Workshop notes: what a nanobody needs to bind a DUF3806 domain

Target, a bacterial DUF3806 domain-containing protein: MKTQVRFRSKKFPPYESEEEQLNPGIWGKRLAEYLATRLAEKGIETGEINAEDWGWFLPIKTTGPAIALCCGHQDGEDDEFLCFSEPSTPVVRKLFNKVDLTPQLSRLLGAIEQILASDPDVREVVWEEPR
Starting nanobody, the first current lead: QVQLQESGGGLVQAGGSLRLSCAASGYTGTPLKNGWYRQAPGKEREFVAAIYIFRGTNYADSVKGRFTISRDNAKNTVYLQMNSLKPEDTAVYYCAAKVFSGDKDDYWGQGTQVTVSS

This is the structural model for those sequences.
Amino acid sequence: MKTQVRFRSKKFPPYESEEEQLNPGIWGKRLAEYLATRLAEKGIETGEINAEDWGWFLPIKTTGPAIALCCGHQDGEDDEFLCFSEPSTPVVRKLFNKVDLTPQLSRLLGAIEQILASDPDVREVVWEEPR
Amino acid sequence: QVQLQESGGGLVQAGGSLRLSCAASGYTGTPLKNGWYRQAPGKEREFVAAIYIFRGTNYADSVKGRFTISRDNAKNTVYLQMNSLKPEDTAVYYCAAKVFSGDKDDYWGQGTQVTVSS
């Protein structure tokens, strides 16, 4: 399952002090906010957007195992971004069972594809296998 | 089952260079963060360098300009290039990784000794 997406857009510049909050070269708060808003419009609720030293973490509200999006500027050009799910693969271990999240991840990633494909300011969308 | 193994340590004269490697196994994909830490005898473990999944880097002030962290995703290996080594860089060097956001603790290697003679 391709759970990672790279794309280009000029819509998601860093906030003035964002890199100081995280680390130099790491931003993506506007992207996380954009996705949270657009996912909500598609009936996918998210939790609080969290700053981490490695990037932006957007939990997805679910009744099952935890699912989240990780977002950030991809090193290189300032308009390059990367977004991926956690878990990065659909089958996860929970205690003594394996849980198949294919329906939940497919719904989420399909919504993200629709959001990105419908935005004329988003370019060069590439879906990839988990790294 | 996640395992990290350091290599490349040794004895080197001041002003010399070493390249440390941290080979990882037991997971697929790129960790959220990889780091190098060091501990000299009788001192607390201290941060040296980090590289993040979004490719930002961070360095302790004492090593900036002399040390470089990098990652080869195809080999699942993280490197620390150490140049202009000083006796004060003598320590056991550990690599660490944060693999999943939900992991309570980072994974750690066993360490490799670096000794810088004057």

Throughout these notes, both the structures and the binding outcomes are computed inferences; none of them is a laboratory observation.

1. Can I order the variant G29->Q/G56->A, with one substitution in CDR1 and one in CDR2, without worrying about losing binding?
Result: Yes, predicted binding improves. Binder G29 pairs with target R131 through backbone alone; Q29 instead hydrogen-bonds to and packs against target S88. Binder G56 only comes near target P24 and I26, while A56 packs on I26. Binder F100 also gains packing on target E86. Glycine has no side chain to offer, so the likely benefit is added side-chain contact, though the two substitutions are not separated. Q29 and A56 join the current lead.

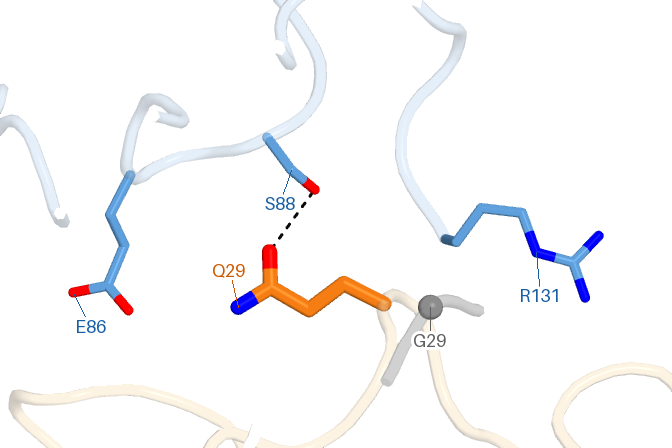
Close-up of G29->Q beside target E86, S88 and R131, with the old side chain in gray, the new one in orange and target residues in blue. Dashes in these pictures mark polar contacts in a single prediction; the text goes by what most predictions agree on, which may be fewer bonds.

2. If we introduced F100->Y/S101->D, both in CDR3, should we expect the binder to improve?
Result: No, expect a steep decline in predicted binding. In the current lead, F100 packs on target E86, and S101 packs on target F57 while hydrogen-bonding to E86 through both backbone and side chain. Neither new residue settles into a reliable modelled position. Aspartate would put a negative charge beside the negative E86, a plausible source of repulsion, but F100->Y may contribute too. The lead is unchanged.

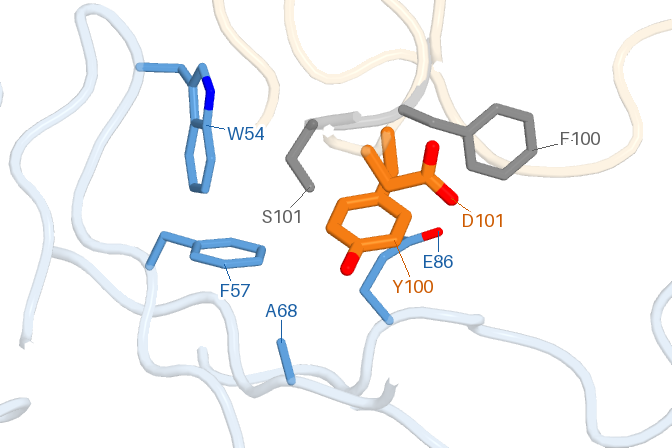
Close-up of F100->Y and S101->D with target W54, F57, A68 and E86.

3. Is K33->I/F54->H, which alters CDR1 and CDR2, a poorer binder of the target than the current lead?
Result: Yes, a far poorer binder by prediction. Binder K33 forms a salt bridge with target D53. Binder F54 packs among target W54, G55, C71, G72, L82 and F84, and its backbone pairs with that of D75. The model places neither I33 nor H54 with confidence. Isoleucine carries no charge to answer D53, which probably hurts, but the share owed to histidine is unknown. The lead stays as it was.

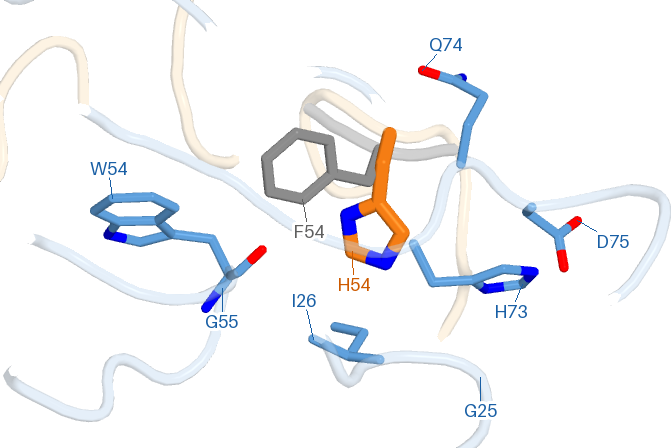
Close-up of F54->H, laid onto the earlier design's pose, with target G25, I26, W54, G55, H73, Q74 and D75.

4. Does T57->W/S101->K, one substitution in CDR2 and one in CDR3, weaken binding?
Result: Yes, and the predicted loss is large. Binder T57 has no steady target contact, and W57 merely approaches target D75. K101 keeps the backbone hydrogen bond to target E86, gives up the serine side chain's bond to it, and adds a salt bridge with E52 plus packing on E52, W54 and F57. Binder I53 loses its packing on target W54. On paper K101 looks well connected, so the contacts do not explain the size of the drop. The lead is retained.

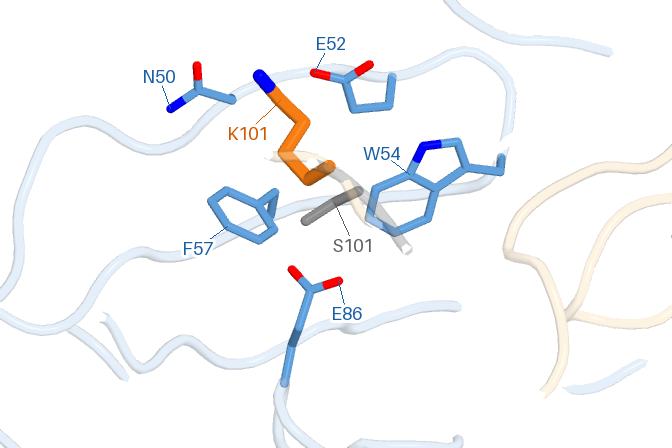
Close-up of S101->K with target N50, E52, W54, F57 and E86.

5. What consequence does T30->I/A56->G, in CDR1 and CDR2, have for the binding of the nanobody to the target?
Result: Binding is predicted to become weaker, by a clear but not extreme margin. The T30 side chain hydrogen-bonds to the backbone of target R131 and packs on that residue; I30 keeps only the packing. A56 packs on target I26, whereas G56 just skirts P24 and I26. Each new residue offers the target less than the old one, which may be reason enough, though the two effects cannot be divided. Neither substitution is kept.

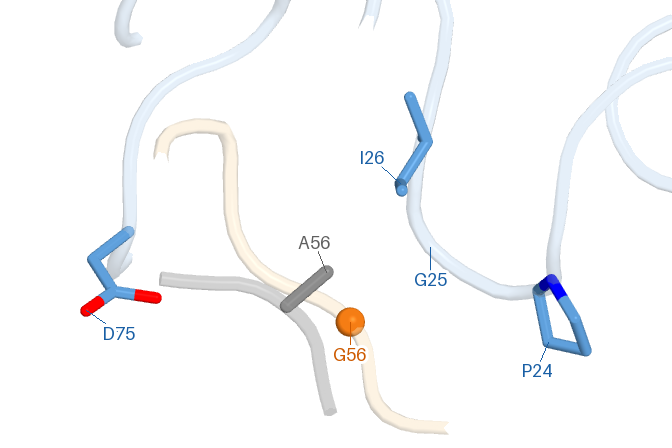
Close-up of A56->G with target P24, G25, I26 and D75.

6. Is L32->I/I53->K, in CDR1 and CDR2, a stronger or weaker binder than the current lead?
Result: Weaker, by a wide predicted margin. Binder L32 and I53 both pack on target W54 and F84. Once substituted, neither position has a dependable modelled placement. Lysine's charge is probably a poor match for these two aromatic residues, although the subtler change at 32 could also matter. The lead carries on unaltered.

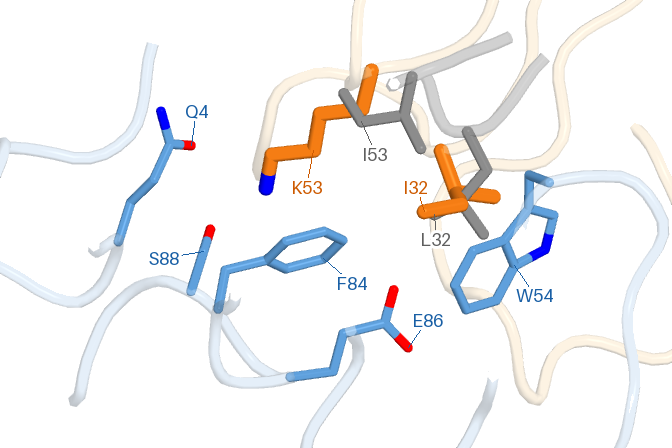
Close-up of L32->I and I53->K with target Q4, W54, F84, E86 and S88.

7. Can I order F54->R/N58->D, both in CDR2, without worrying about losing binding?
Result: No, binding likely drops, and the prediction puts the loss as large. F54 is the aromatic residue packed among target W54, G55, C71, G72, L82 and F84, and N58 hydrogen-bonds to target N23. Neither R54 nor D58 is placed with confidence. Arginine is charged and strongly polar, so it probably suits these mostly hydrophobic surroundings badly; the part played by D58 is not isolated. The lead does not change.

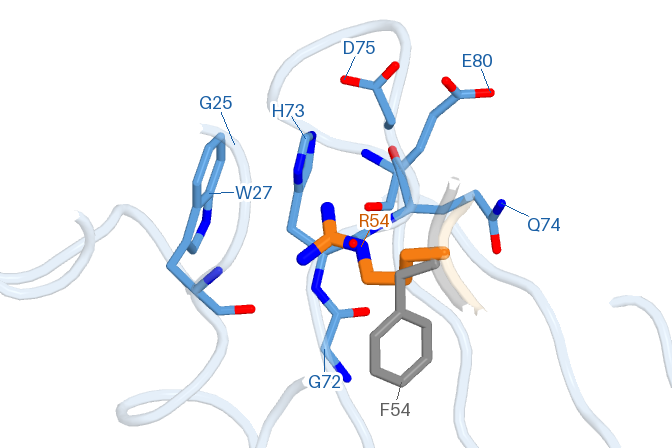
Close-up of F54->R, laid onto the earlier design's pose, with target G25, W27, G72, H73, Q74, D75 and E80.

8. If we introduced F54->W/G102->S, in CDR2 and CDR3, should we expect the binder to improve?
Result: No, expect a sharp decline in predicted binding. Binder W54 still packs on target C71, G72, L82 and F84 and adds C70 and Q74, but loses target W54 and G55. Its backbone hydrogen bond moves from D75 to Q74. Nearby, binder I53 lets go of target W54 and A56 gains Q74. Position 102 only nears E86 before and after. Tryptophan is larger than phenylalanine, and that extra bulk may be what shifts the contacts. The lead holds.

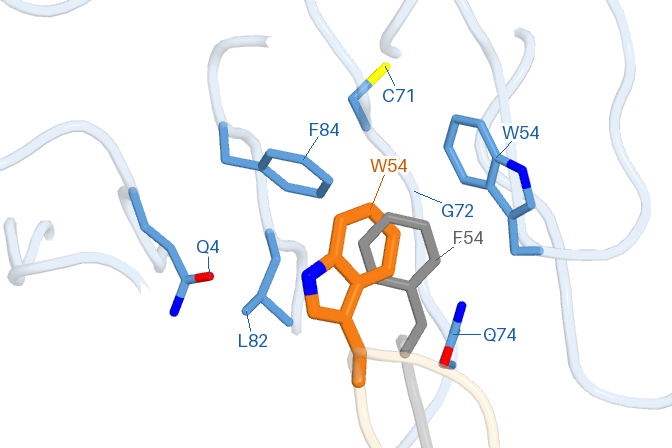
Close-up of F54->W with target Q4, W54, C71, G72, Q74, L82 and F84.

9. Is I53->V/S101->A, in CDR2 and CDR3, a poorer binder of the target than the current lead?
Result: No, it is predicted to be a better binder. V53 keeps its packing on target F84 but loses W54. A101 packs on target F57 and E86, without the hydrogen bonds serine made to E86. Elsewhere, binder K98 now packs on target W54, while F100 loses E86. This exchange does not clearly explain a gain; perhaps the small, nonpolar alanine simply sits more easily beside F57. V53 and A101 enter the current lead.

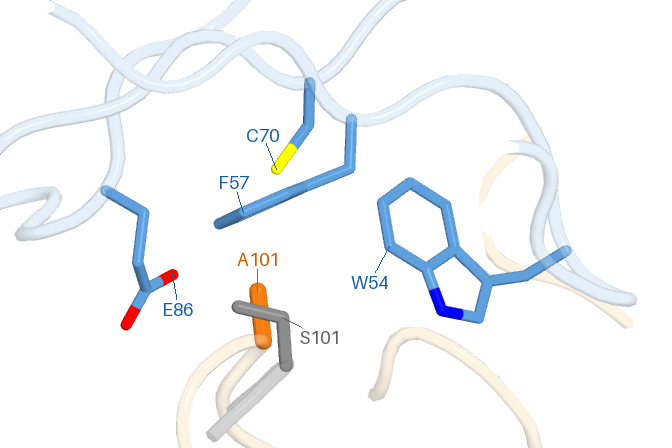
Close-up of S101->A with target W54, F57, C70 and E86.

10. Does R55->G/V99->L, in CDR2 and CDR3, weaken binding?
Result: Yes, it does, with a large predicted loss. The R55 side chain packs on target Q74 and hydrogen-bonds to the backbone of D75; G55 only lies near them. Position 99 stays at the edge of target R131 with either residue. Binder F54 trades target W54 and G55 for Q74, and V53 loses F84, while Q29 gains a hydrogen bond to S88 and L32 packs on R131. The lost hydrophobic packing by F54 and V53 may outweigh those gains, but neither substitution can be singled out. The lead remains.

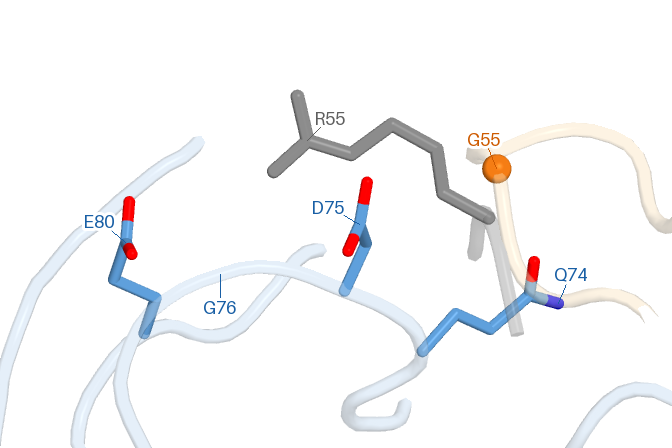
Close-up of R55->G with target Q74, D75, G76 and E80.

11. What consequence does F54->W/A56->G, both in CDR2, have for binding?
Result: Binding is predicted to become much weaker. In the lead, F54 packs among target W54, G55, C71, G72, L82 and F84 and pairs with D75 through backbone, while A56 packs on I26. The model gives no trustworthy placement for W54 or G56. As in trial 8, tryptophan's added bulk is a likely problem, though here the loss of alanine is mixed in. The lead is kept.

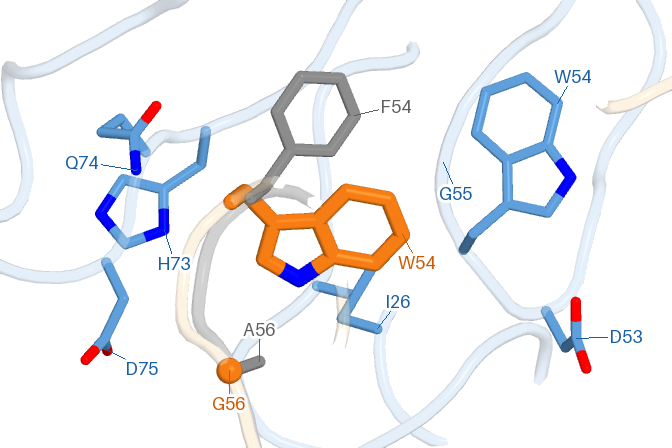
Close-up of F54->W and A56->G, laid onto the earlier design's pose, with target I26, D53, W54, G55, H73, Q74 and D75.

12. Is L32->F/R55->K, in CDR1 and CDR2, a stronger or weaker binder than the current lead?
Result: Weaker, and by a large margin in the predictions. L32 packs on target W54 and F84; the R55 side chain packs on Q74 and bonds to the backbone of D75. Neither F32 nor K55 finds a convincing modelled position. Phenylalanine is bulkier than leucine and may not fit the same space, but K55 could share the blame. Both positions revert to the lead's residues.

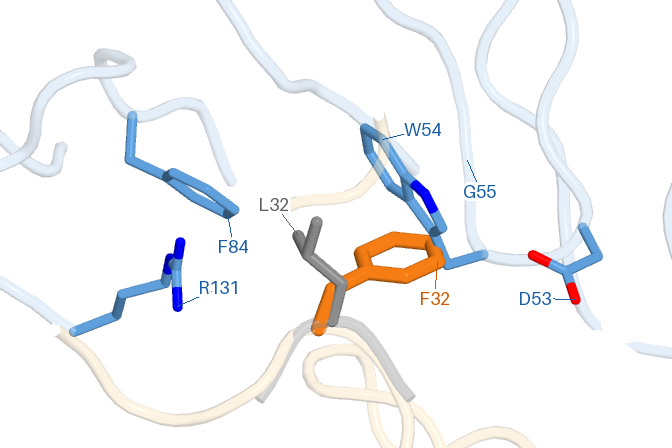
Close-up of L32->F, laid onto the earlier design's pose, with target D53, W54, G55, F84 and R131.

13. Can I order Y52->F/R55->Y, both in CDR2, without worrying about losing binding?
Result: No, binding likely drops, with a large predicted loss. Y52 hydrogen-bonds to target N23 and packs on I26, D53 and W54. F52 packs on all four but has no hydroxyl group, so the bond to N23 goes, a probable part of the cost. Y55 only approaches Q74 and D75, losing arginine's firmer contacts. Binder F54 also swaps target W54 and G55 for Q4 and Q74, V53 loses F84, and Q29 gains a bond to S88. The lead is untouched.

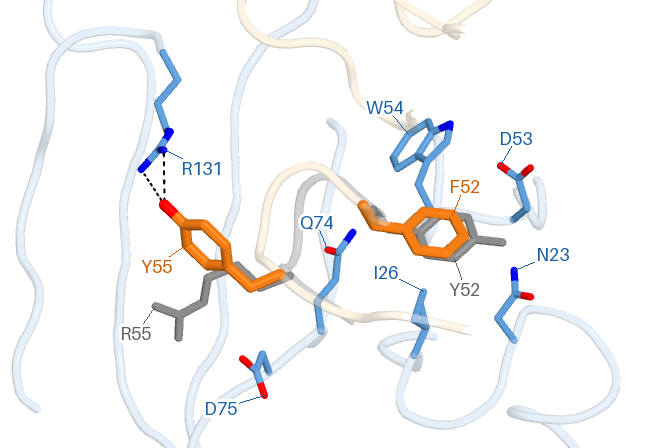
Close-up of Y52->F and R55->Y with target N23, I26, D53, W54, Q74, D75 and R131.

14. If we introduced R55->N/N58->Y, both in CDR2, should we expect the binder to improve?
Result: No, expect a severe decline in predicted binding. R55 packs on target Q74 and its side chain bonds to the backbone of D75, while N58 sits close to N23 and P24 without firm contact. Neither replacement is confidently positioned. Tyrosine is much larger than asparagine and may crowd this spot, though N55 changes at the same time. The lead stands.

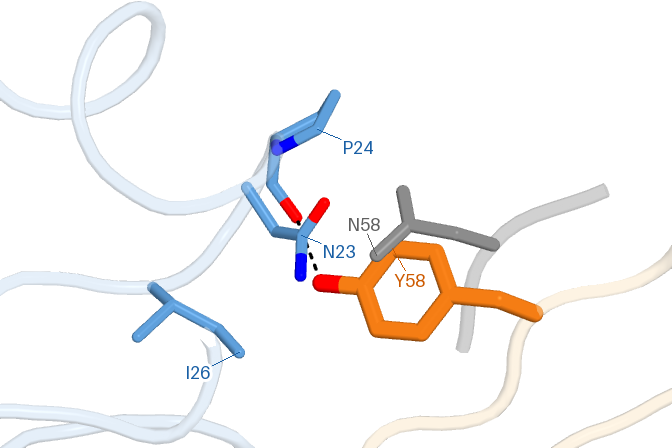
Close-up of N58->Y with target N23, P24 and I26.

15. Is R55->G/F100->T, in CDR2 and CDR3, a poorer binder of the target than the current lead?
Result: Yes, a much poorer binder by prediction. G55 replaces arginine's contacts with a backbone hydrogen bond to target Q74, and T100 packs on E86, which F100 only approached. Binder Q29 gains S88, and F54 and A56 gain Q74. Against that, F54 loses target W54 and G55, and K98 loses W54. Giving up F54's packing on an aromatic partner probably costs more than the new contacts return. The lead is still the one from trial 9.

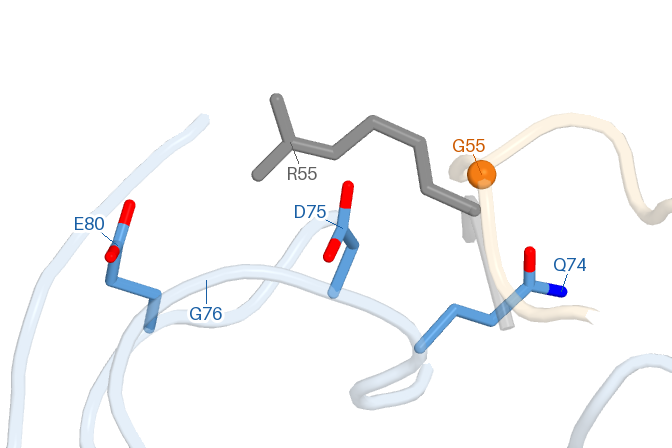
Close-up of R55->G with target Q74, D75, G76 and E80.

16. Does P31->I/R55->G, in CDR1 and CDR2, weaken binding?
Result: No, it is predicted to strengthen it. P31 only neared target R131, and I31 has no steady contact at all. G55 drops arginine's contacts and merely passes close to D75. Meanwhile, the Q29 side chain packs on P87 and hydrogen-bonds to both the side chain and the backbone of S88. Binder T30 loses its backbone pairing with R131, and A101 its packing on E86. The better use of Q29's polar side chain may explain the gain, but the pair is not separated. I31 and G55 join the lead.

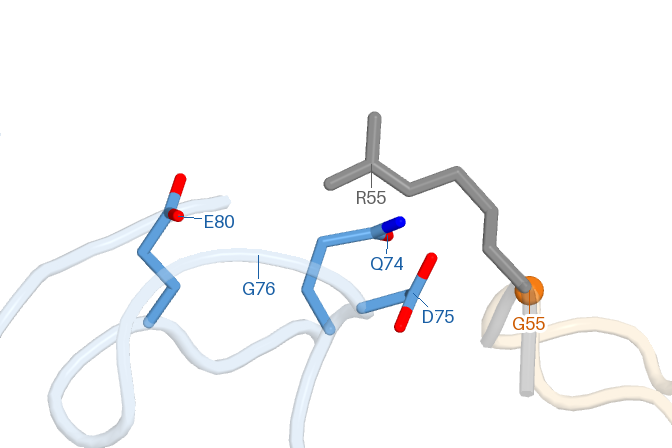
Close-up of R55->G in this variant, with target Q74, D75, G76 and E80.

17. What consequence does Y52->F/K98->L, in CDR2 and CDR3, have for binding?
Result: Binding is predicted to become much weaker. Y52 packs on target I26, D53 and W54, and K98 lies near E52 and W54. Neither F52 nor L98 is placed reliably. Leucine removes a positive charge close to the negative E52, a possible cost, while the tyrosine's hydroxyl is lost at the same time. The lead is unaffected.

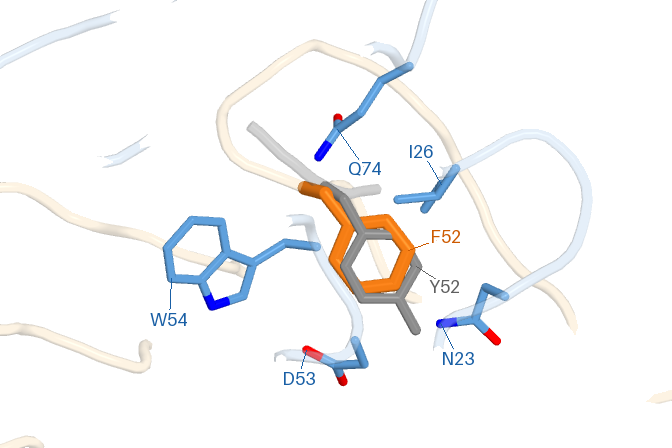
Close-up of Y52->F with target N23, I26, D53, W54 and Q74.

18. Is Q29->F/N58->Y, in CDR1 and CDR2, a stronger or weaker binder than the current lead?
Result: Weaker, with a large predicted drop. The Q29 side chain packs on target P87 and hydrogen-bonds to the side chains and backbones of S88 and T89; N58 hydrogen-bonds to N23. The model cannot place F29 or Y58 with confidence. Phenylalanine's side chain cannot form hydrogen bonds like glutamine's, a likely reason for the loss, though Y58 may add to it. The lead remains the variant from trial 16.

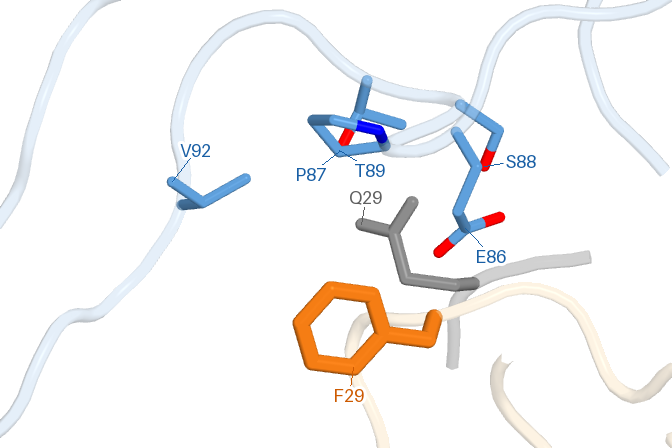
Close-up of Q29->F with target E86, P87, S88, T89 and V92.

The overall best design is therefore the trial 16 variant, predicted to bind far better than the start. It carries Q29, I31, V53, G55, A56 and A101: QVQLQESGGGLVQAGGSLRLSCAASGYTQTILKNGWYRQAPGKEREFVAAIYVFGATNYADSVKGRFTISRDNAKNTVYLQMNSLKPEDTAVYYCAAKVFAGDKDDYWGQGTQVTVSS

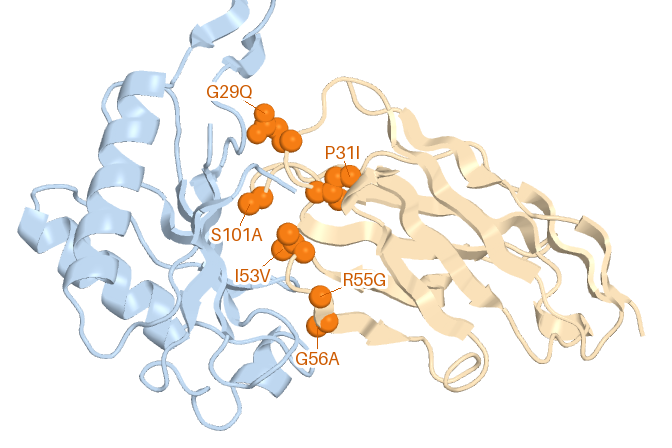
The whole final complex, with the target in pale blue, the binder in pale orange and the side chains that differ from the start as orange spheres.

What this target wants from a binder

The predictions favor a hydrophobic core built from CDR1 and CDR2. Phenylalanine at binder position 54 is its center, packing among target W54, G55, C71, G72, L82 and F84; histidine, arginine and tryptophan all fare far worse there, always alongside another substitution. Leucine at 32 and a small branched residue at 53, valine or isoleucine, pack on target W54 and F84. Isoleucine or phenylalanine at 32, and lysine at 53, appear only in variants that lose heavily.

Around this core, polar side chains do specific jobs. Glutamine at 29 suits target S88 and T89, lysine at 33 pairs with D53, and asparagine at 58 can reach N23. Tyrosine at 52 is favored over phenylalanine, which fails with two different partners. At 101, beside target F57 and E86, small alanine is preferred; aspartate and lysine both come with large losses. Alanine at 56 adds modest packing on I26.

Position 55 calls for caution. Glycine is in the best design but also in two variants that do far worse, so its value seems to depend on what accompanies it; lysine, tyrosine and asparagine have no success there.

The predictions therefore favor protecting the aromatic and hydrophobic core, matching polar groups at its rim, and avoiding extra bulk or charge within it. Because every variant combines two substitutions, these remain leanings, not proofs, and whether any of these designs truly binds is unknown.